Scientist: What surface does this binder cover?

Colleague: A mostly helical patch on a carboxymuconolactone decarboxylase family protein from Cyclobacteriaceae, mixing charged and nonpolar side chains. All structures and binding effects here are computed, not measured.

Scientist: The target sequence is MMKTRITFQEINPILYESLAKMDQYAKSVLDPRLCELIKFRVSQINSCAYCLDMHHKEAISLGEEELRLHTLPAWRECSHYSNSERAALEFAEAITEPSKYGLSDDTYLELAKYFDKEMIMALTVVVLHINSWNRINHVSRPLPGKYKVGQFNNK

The starting binder, an 86-residue minibinder, is QDVPERFQQAKNPLERVAYRVLFNLEDSPSDNPKYFKELFKNALKGLKRKKASKKDIKRFRKLVKKALKASSSAEARRLVRKALRQ

This is the structural model for those sequences.
């Protein structure tokens, strides 16, 4: 049976507060629904169960559809993601695993059709933020299943 | 040309933020009230970070109040377009 290694209370608040500032900035530039879609996809790639619990619930609370989250690992095979979402997903996957193929000029140029430079850096911040939490959670092993929408808001 | 052309036409931080909100509403339409609350309130925070004038912040805050009462994405988009016409 899986056990938590390091509780939330045992993590120094500076870590949490620093990551929260990144997220707050990104949300001030980007659509919060897009942010949650990206966070969910990256959490699938990094196999973070806690983040999948959290970001599923956060996405649904903003009007996301269950089918879109279910089919997200196969987004290239689906027509129910917009061109801007597809560009952002390609980008997020590339910088989540940069040693695999890097970030091609084609991927960047496609992204630039839909997002200006400030938005592109905000997307980068979203991806860095969720990748950081995915990795922290692999170390600390918080258990999924009981996340409540908004439990970390404002703090 | 592509969708960001409107962003390039923005004359000030208010217009830039408003165009981004409009793009988000057009690209991923939703009638969800929590979504409107997060989208518009976060956009207001972004406008403040860009150090927009007190006059422009007041104008955007009035837009936010109206948009939070909108019952549909179409109504929210109309309010943003009206604010952009000056």
């Amino acid at each position: 049976m899986m056990k938590t290694r390091i509780t939330f209370q045992e993590i120094n608040p500076i870590l949490y507060e620093s990551l929260a500032k990144m997220d707050q900035y990104a949300k001030s530039v980007l659509d919060p629904r897009l942010c949650e879609l990206i966070k969910f996809r990256v959490s699938q790639i990094n196999s973070c169960a806690y983040c999948l619990d959290m970001h599923h619930k956060e996405a649904i609370s903003l009007g996301e559809e269950e089918l879109r989250l279910h089919t997200l690992p196969a987004w290239r095979e689906c027509s129910h993601y917009s061109n801007s979402e597809r560009a952002a997903l390609e980008f997020a996957e590339a910088i989540t695993e940069p040693s695999k193929y890097g970030l091609s000029d084609d991927t960047y140029l496609e992204l630039a059709k839909y997002f200006d430079k400030e938005m592109i850096m905000a997307l980068t911040v979203v991806v860095l933020h969720i990748n950081s939490w995915n990795r922290i959670n692999h170390v600390s092993r918080p258990l999924p299943g009981k996340y409540k929408v908004g439990q970390f808001n404002n703090k | 040309q592509d969708v960001p052309e409107r962003f390039q036409q923005a004359k000030n931080p208010l217009e830039r933020v408003a165009y981004r909100v409009l793009f988000n509403l057009e690209d991923s339409p939703s009638d969800n009230p929590k979504y409107f609350k997060e989208l518009f309130k976060n956009a207001l925070k972004g406008l403040k970070r860009k150090k927009a004038s007190k006059k422009d912040i007041k104008r955007f805050r009035k837009l936010v109040k109206k948009a939070l009462k909108a019952s549909s994405s179409a109504e929210a988009r109309r309010l943003v377009r009206k604010a952009l016409r000056q």

Is binding impaired by N to S at position 24 together with G to Y at position 46?

Colleague: Not at all; it's predicted to be greatly enhanced, and both mutations carry forward. In the binder's second helix, S24 still rests against target D31 and adds a hydrogen bond to it. In the third helix, G46 hardly reaches target S28, whereas Y46 lies against S28, V29 and E118 and hydrogen-bonds to E118. The ring plausibly fills empty space, though either mutation could contribute.

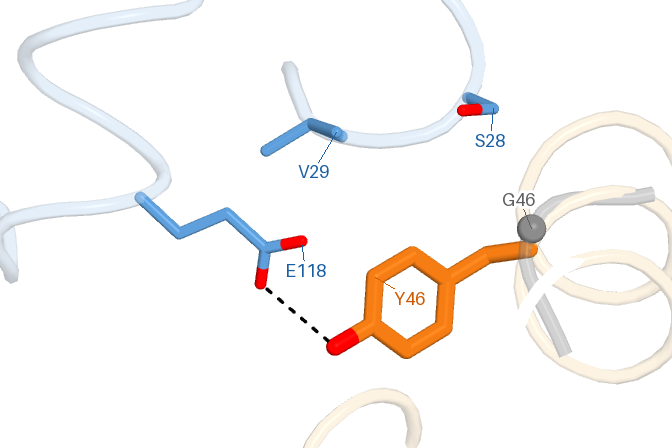
G to Y at position 46 near target S28, V29 and E118, with the old side chain gray, the new one orange and target residues blue. Dashes in these pictures mark polar contacts in a single prediction; the text counts only contacts that most of the models share.

Scientist: Do F to V at position 7 and N to Y at position 42 reduce affinity?

Colleague: Yes, predicted affinity drops sharply. In the first helix, F7 lies against target D116 and M119, while the smaller valine only grazes D116. In the third helix, residue 42 leaves target K27 for S28 and V29, bonding to the V29 backbone. Either change could be responsible.

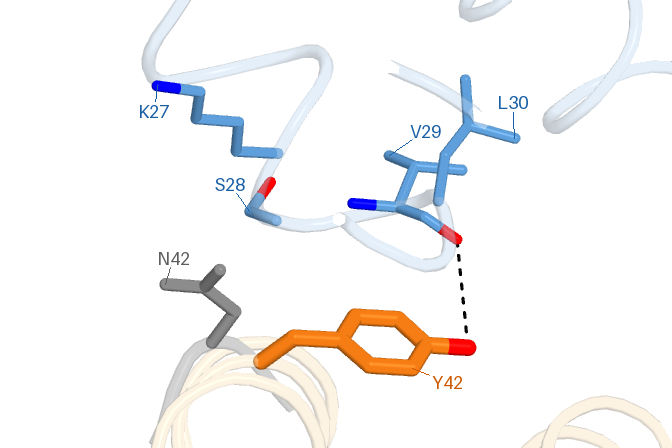
N to Y at position 42, with target K27, S28, V29 and L30.

Scientist: Any binding penalty from F to M at position 7 with K to L at position 34?

Colleague: None is predicted, and no bonus either, so neither is kept. M7 retains target M119 but loses D116. L34, in the third helix, still meets target S61 and L62 without lysine's hydrogen bond to S61. Long nonpolar side chains may preserve enough of the packing.

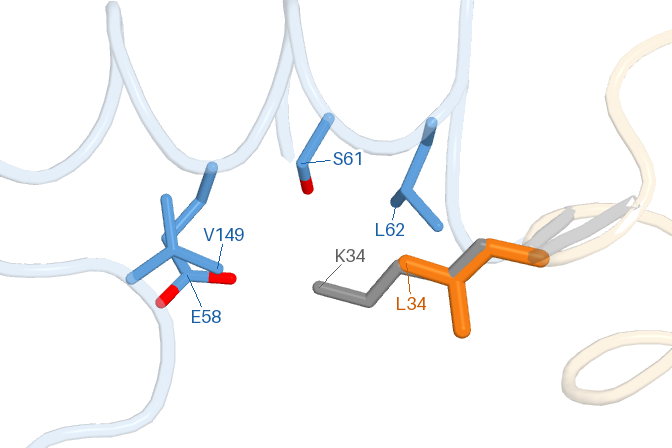
K to L at position 34, with target E58, S61, L62 and V149.

Scientist: Do R to H at position 20 and K to E at position 34 leave binding unchanged?

Colleague: No, modelled binding goes far down. R20, in the second helix, forms salt bridges with target D116 and E118. Histidine loses both, bonding to the V29 backbone instead, and E34 nearly lets go of target S61 and L62. Losing charge pairing and packing could each matter.

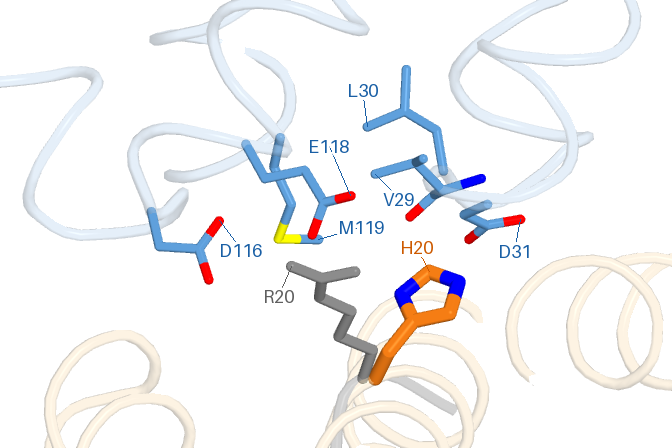
R to H at position 20, with target V29, L30, D31, D116, E118 and M119.

Scientist: Is binding impaired by N to H at position 32 plus E to L at position 38?

Colleague: Yes, it's predicted to be impaired. Like asparagine, H32 in the binder's loop bonds to the target's S61 backbone and touches L62 and G63. Like glutamate, L38 in the third helix meets target P32 and L62. The contacts don't explain the loss.

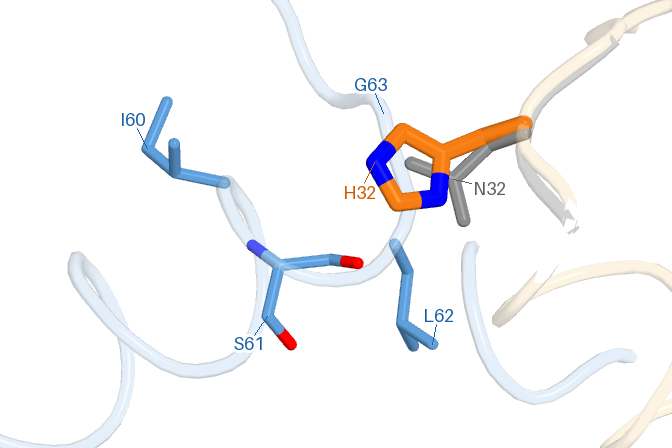
N to H at position 32, with target I60, S61, L62 and G63.

Scientist: Does R to K at position 16 reduce affinity?

Colleague: No, computed affinity seems steady, and the mutation isn't adopted. R16, in the second helix, has no lasting target contact, and lysine only brushes D116. A swap that keeps the charge at the interface's edge probably changes little.

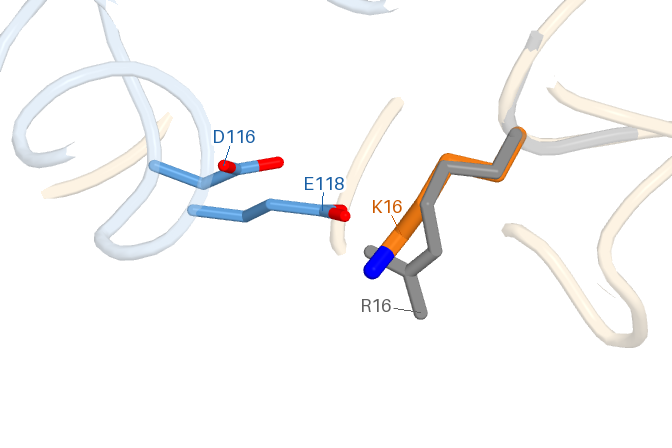
R to K at position 16, with target D116 and E118.

Scientist: Any penalty from R to K at position 20 with N to S at position 32?

Colleague: Yes, a predicted penalty. K20 stays positive but abandons target D116 and E118 for the backbone of S28 and V29. S32 keeps the bond to target S61 but loses G63. Arginine's broad charged tip may span the two acids better, though the mutations aren't separated.

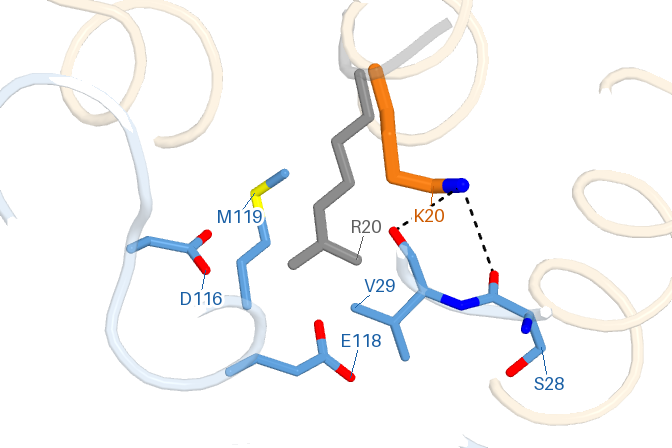
R to K at position 20, with target S28, V29, D116, E118 and M119.

Scientist: Does N to A at position 32 leave binding unchanged?

Colleague: Yes, essentially unchanged in the model, so asparagine stays. Alanine touches only target L62 and loses the S61 backbone bond, while binder S28 and S30 gain bonds to target E85 and the L62 backbone. Asparagine's bond thus seems dispensable, perhaps because its neighbors compensate.

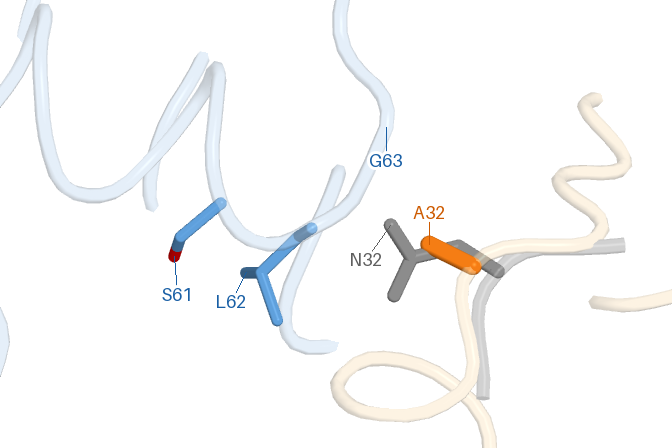
N to A at position 32, with target S61, L62 and G63.

Scientist: Is binding impaired by Q to M at position 8?

Colleague: Not at all; it's predicted to be enhanced, and this variant becomes the best design so far. Q8, in the first helix, has no stable contact, whereas methionine settles against target Y114, F115 and D116. A flexible nonpolar chain suits that partly aromatic surface, apparently outweighing contacts lost by binder V3 and P4.

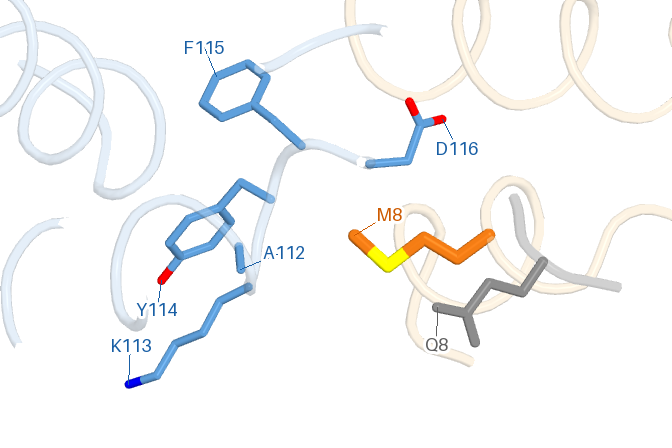
Q to M at position 8, with target A112, K113, Y114, F115 and D116.

Scientist: Does N to Q at position 32 reduce affinity?

Colleague: Yes, predicted affinity falls steeply. Glutamine keeps target L62 but loses G63 and the S61 backbone bond, and binder S24 and K34 also lose hydrogen bonds. Since alanine is tolerated without the S61 bond, the extra length may be the problem, unsettling the loop.

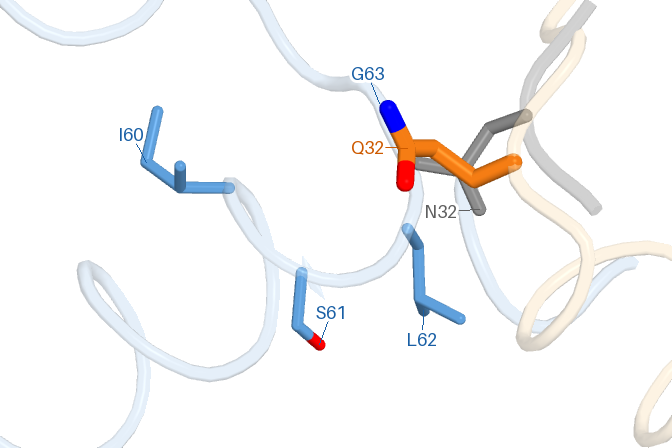
N to Q at position 32, with target I60, S61, L62 and G63.

Scientist: Any penalty from F to Y at position 7 with E to L at position 38?

Colleague: Yes, a large predicted penalty. Y7 keeps target D116 and M119 and adds bonds to the Y114 and F115 backbone, while L38 keeps glutamate's partners. Binder D27 ends up near the like-charged target E85, which might hurt, but the cause is unclear. Extra hydrogen bonds don't guarantee a gain.

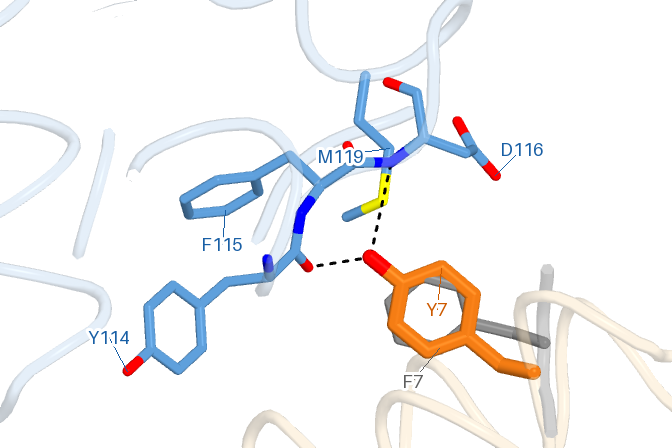
F to Y at position 7, with target Y114, F115, D116 and M119.

Scientist: Do N to Q at position 32 and L to M at position 39 leave binding unchanged?

Colleague: No, predicted binding goes far down. Beforehand, N32 bonds to target S61, and L39 in the third helix just skims target D31 and P32. The variant's placement is too uncertain to assign new contacts. Q32 fares poorly alone, so methionine needn't be to blame.

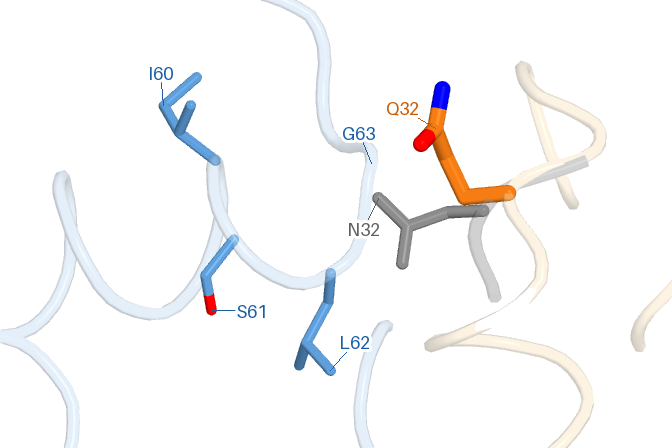
N to Q at position 32, with target I60, S61, L62 and G63.

Scientist: Is binding impaired by F to N at position 7?

Colleague: Yes, impaired in the prediction. Asparagine hydrogen-bonds to target D116 but gives up M119, and binder M8 loses target Y114 and F115. A small polar group apparently can't replace nonpolar bulk here.

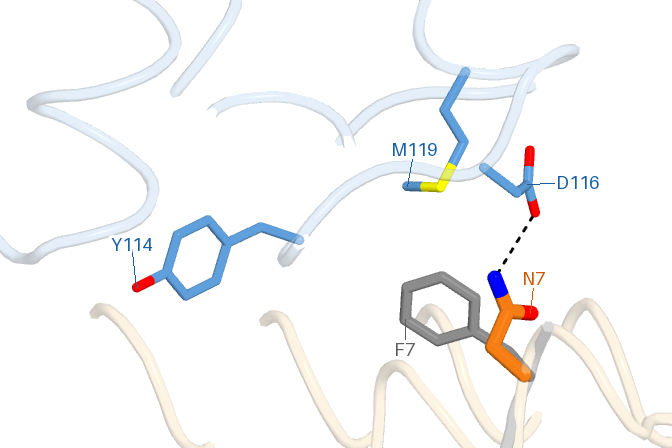
F to N at position 7, with target Y114, D116 and M119.

Scientist: Does N to L at position 42 reduce affinity?

Colleague: Yes, modelled affinity decreases greatly. Asparagine touches target K27 and bonds to its backbone; leucine's side chain can't make that bond and moves to V29. Binder R20 also loses its salt bridge to D116, and Y46 its bond to E118, suggesting N42 helps position the interface.

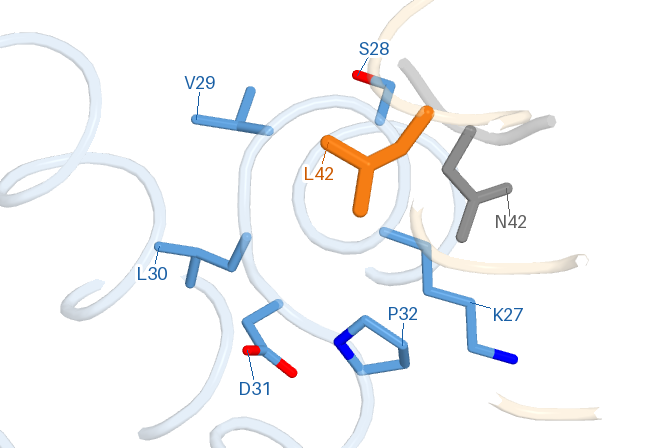
N to L at position 42, with target K27, S28, V29, L30, D31 and P32.

Scientist: Any penalty from P to V at position 4?

Colleague: None predicted, and no bonus, so proline stays. Both sit against target Y114 from the first helix, and one compact nonpolar side chain seems to substitute for another.

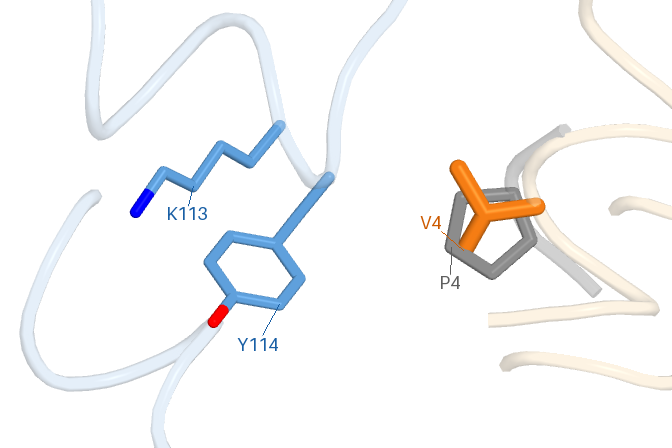
P to V at position 4, with target K113 and Y114.

Scientist: Does Y to Q at position 46 leave binding unchanged?

Colleague: No, computed binding goes down. Glutamine bonds to the target's S28 backbone but loses tyrosine's packing and hydrogen bond with E118, probably a poor exchange.

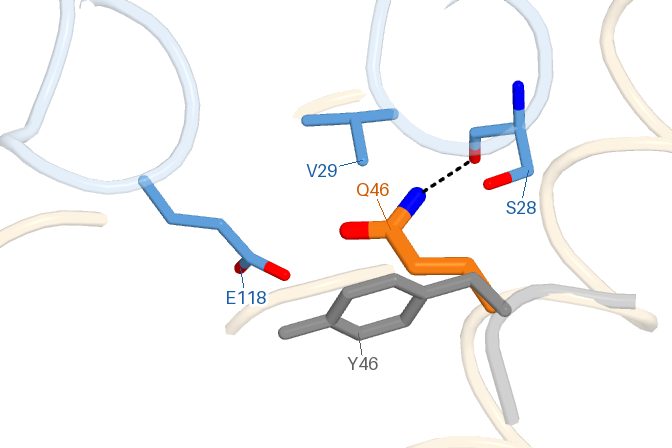
Y to Q at position 46, with target S28, V29 and E118.

Scientist: Is binding impaired by Y to N at position 46?

Colleague: Yes, predicted binding is weaker. Asparagine touches only target S28. Both amides miss E118, which suggests tyrosine's reach and ring matter.

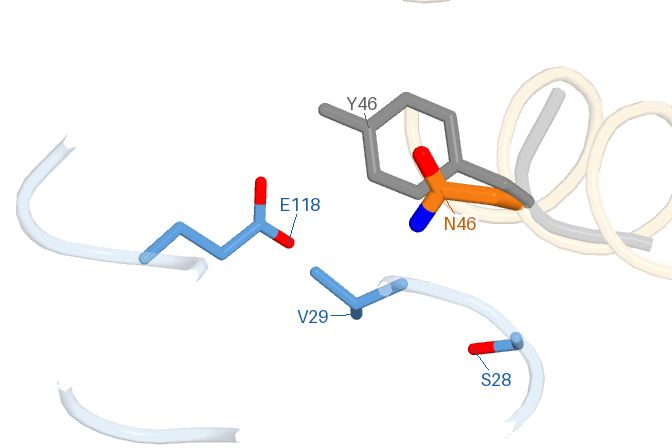
Y to N at position 46, with target S28, V29 and E118.

Scientist: Does P to E at position 4 reduce affinity?

Colleague: Yes, predicted affinity drops heavily. Glutamate still touches target Y114, so the contacts don't account for it. Since valine is tolerated, negative charge may be unwelcome there.

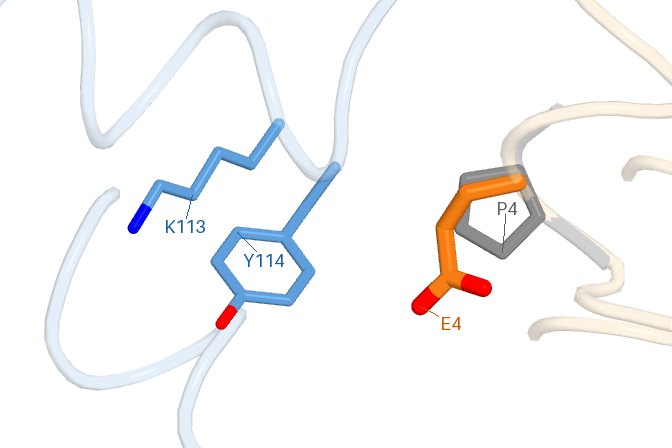
P to E at position 4, with target K113 and Y114.

Scientist: Which design is best overall?

Colleague: The one carrying M8, S24 and Y46. It has a confidently modelled interface and is predicted to bind far better than the start: QDVPERFMQAKNPLERVAYRVLFSLEDSPSDNPKYFKELFKNALKYLKRKKASKKDIKRFRKLVKKALKASSSAEARRLVRKALRQ

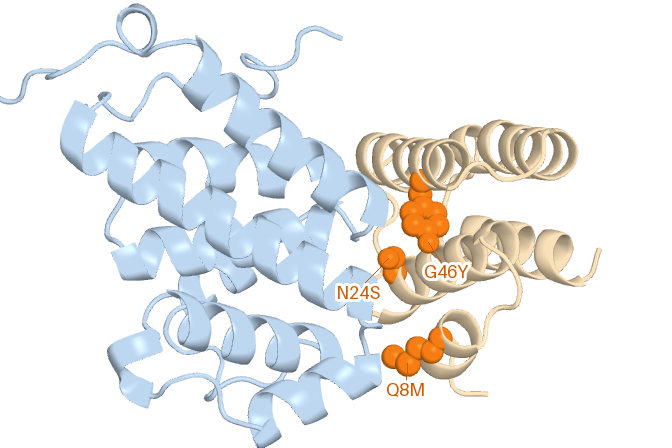
The whole final complex, with the target pale blue, the binder pale orange and side chains that differ from the start as orange spheres.

Scientist: So what does this target want from a binder?

Colleague: The predictions favor nonpolar side chains along target Y114 to M119: something compact at binder position 4, phenylalanine or perhaps methionine at 7, and methionine at 8. They favor tyrosine at 46 reaching target E118 and asparagine at 42 bonding to the K27 backbone. Arginine at 20, pairing with target D116 and E118, and serine at 24, bonding to D31, also look suitable, though neither is varied alone. Binder D27, S28, Y35, R49 and K50 supply further polar contacts but go untested.

The predictions argue against glutamate at 4, asparagine at 7, glutamine at 32, where asparagine or alanine serves, leucine at 42, and either amide at 46. Leucine at 38 is also suspect, though it appears only alongside other mutations.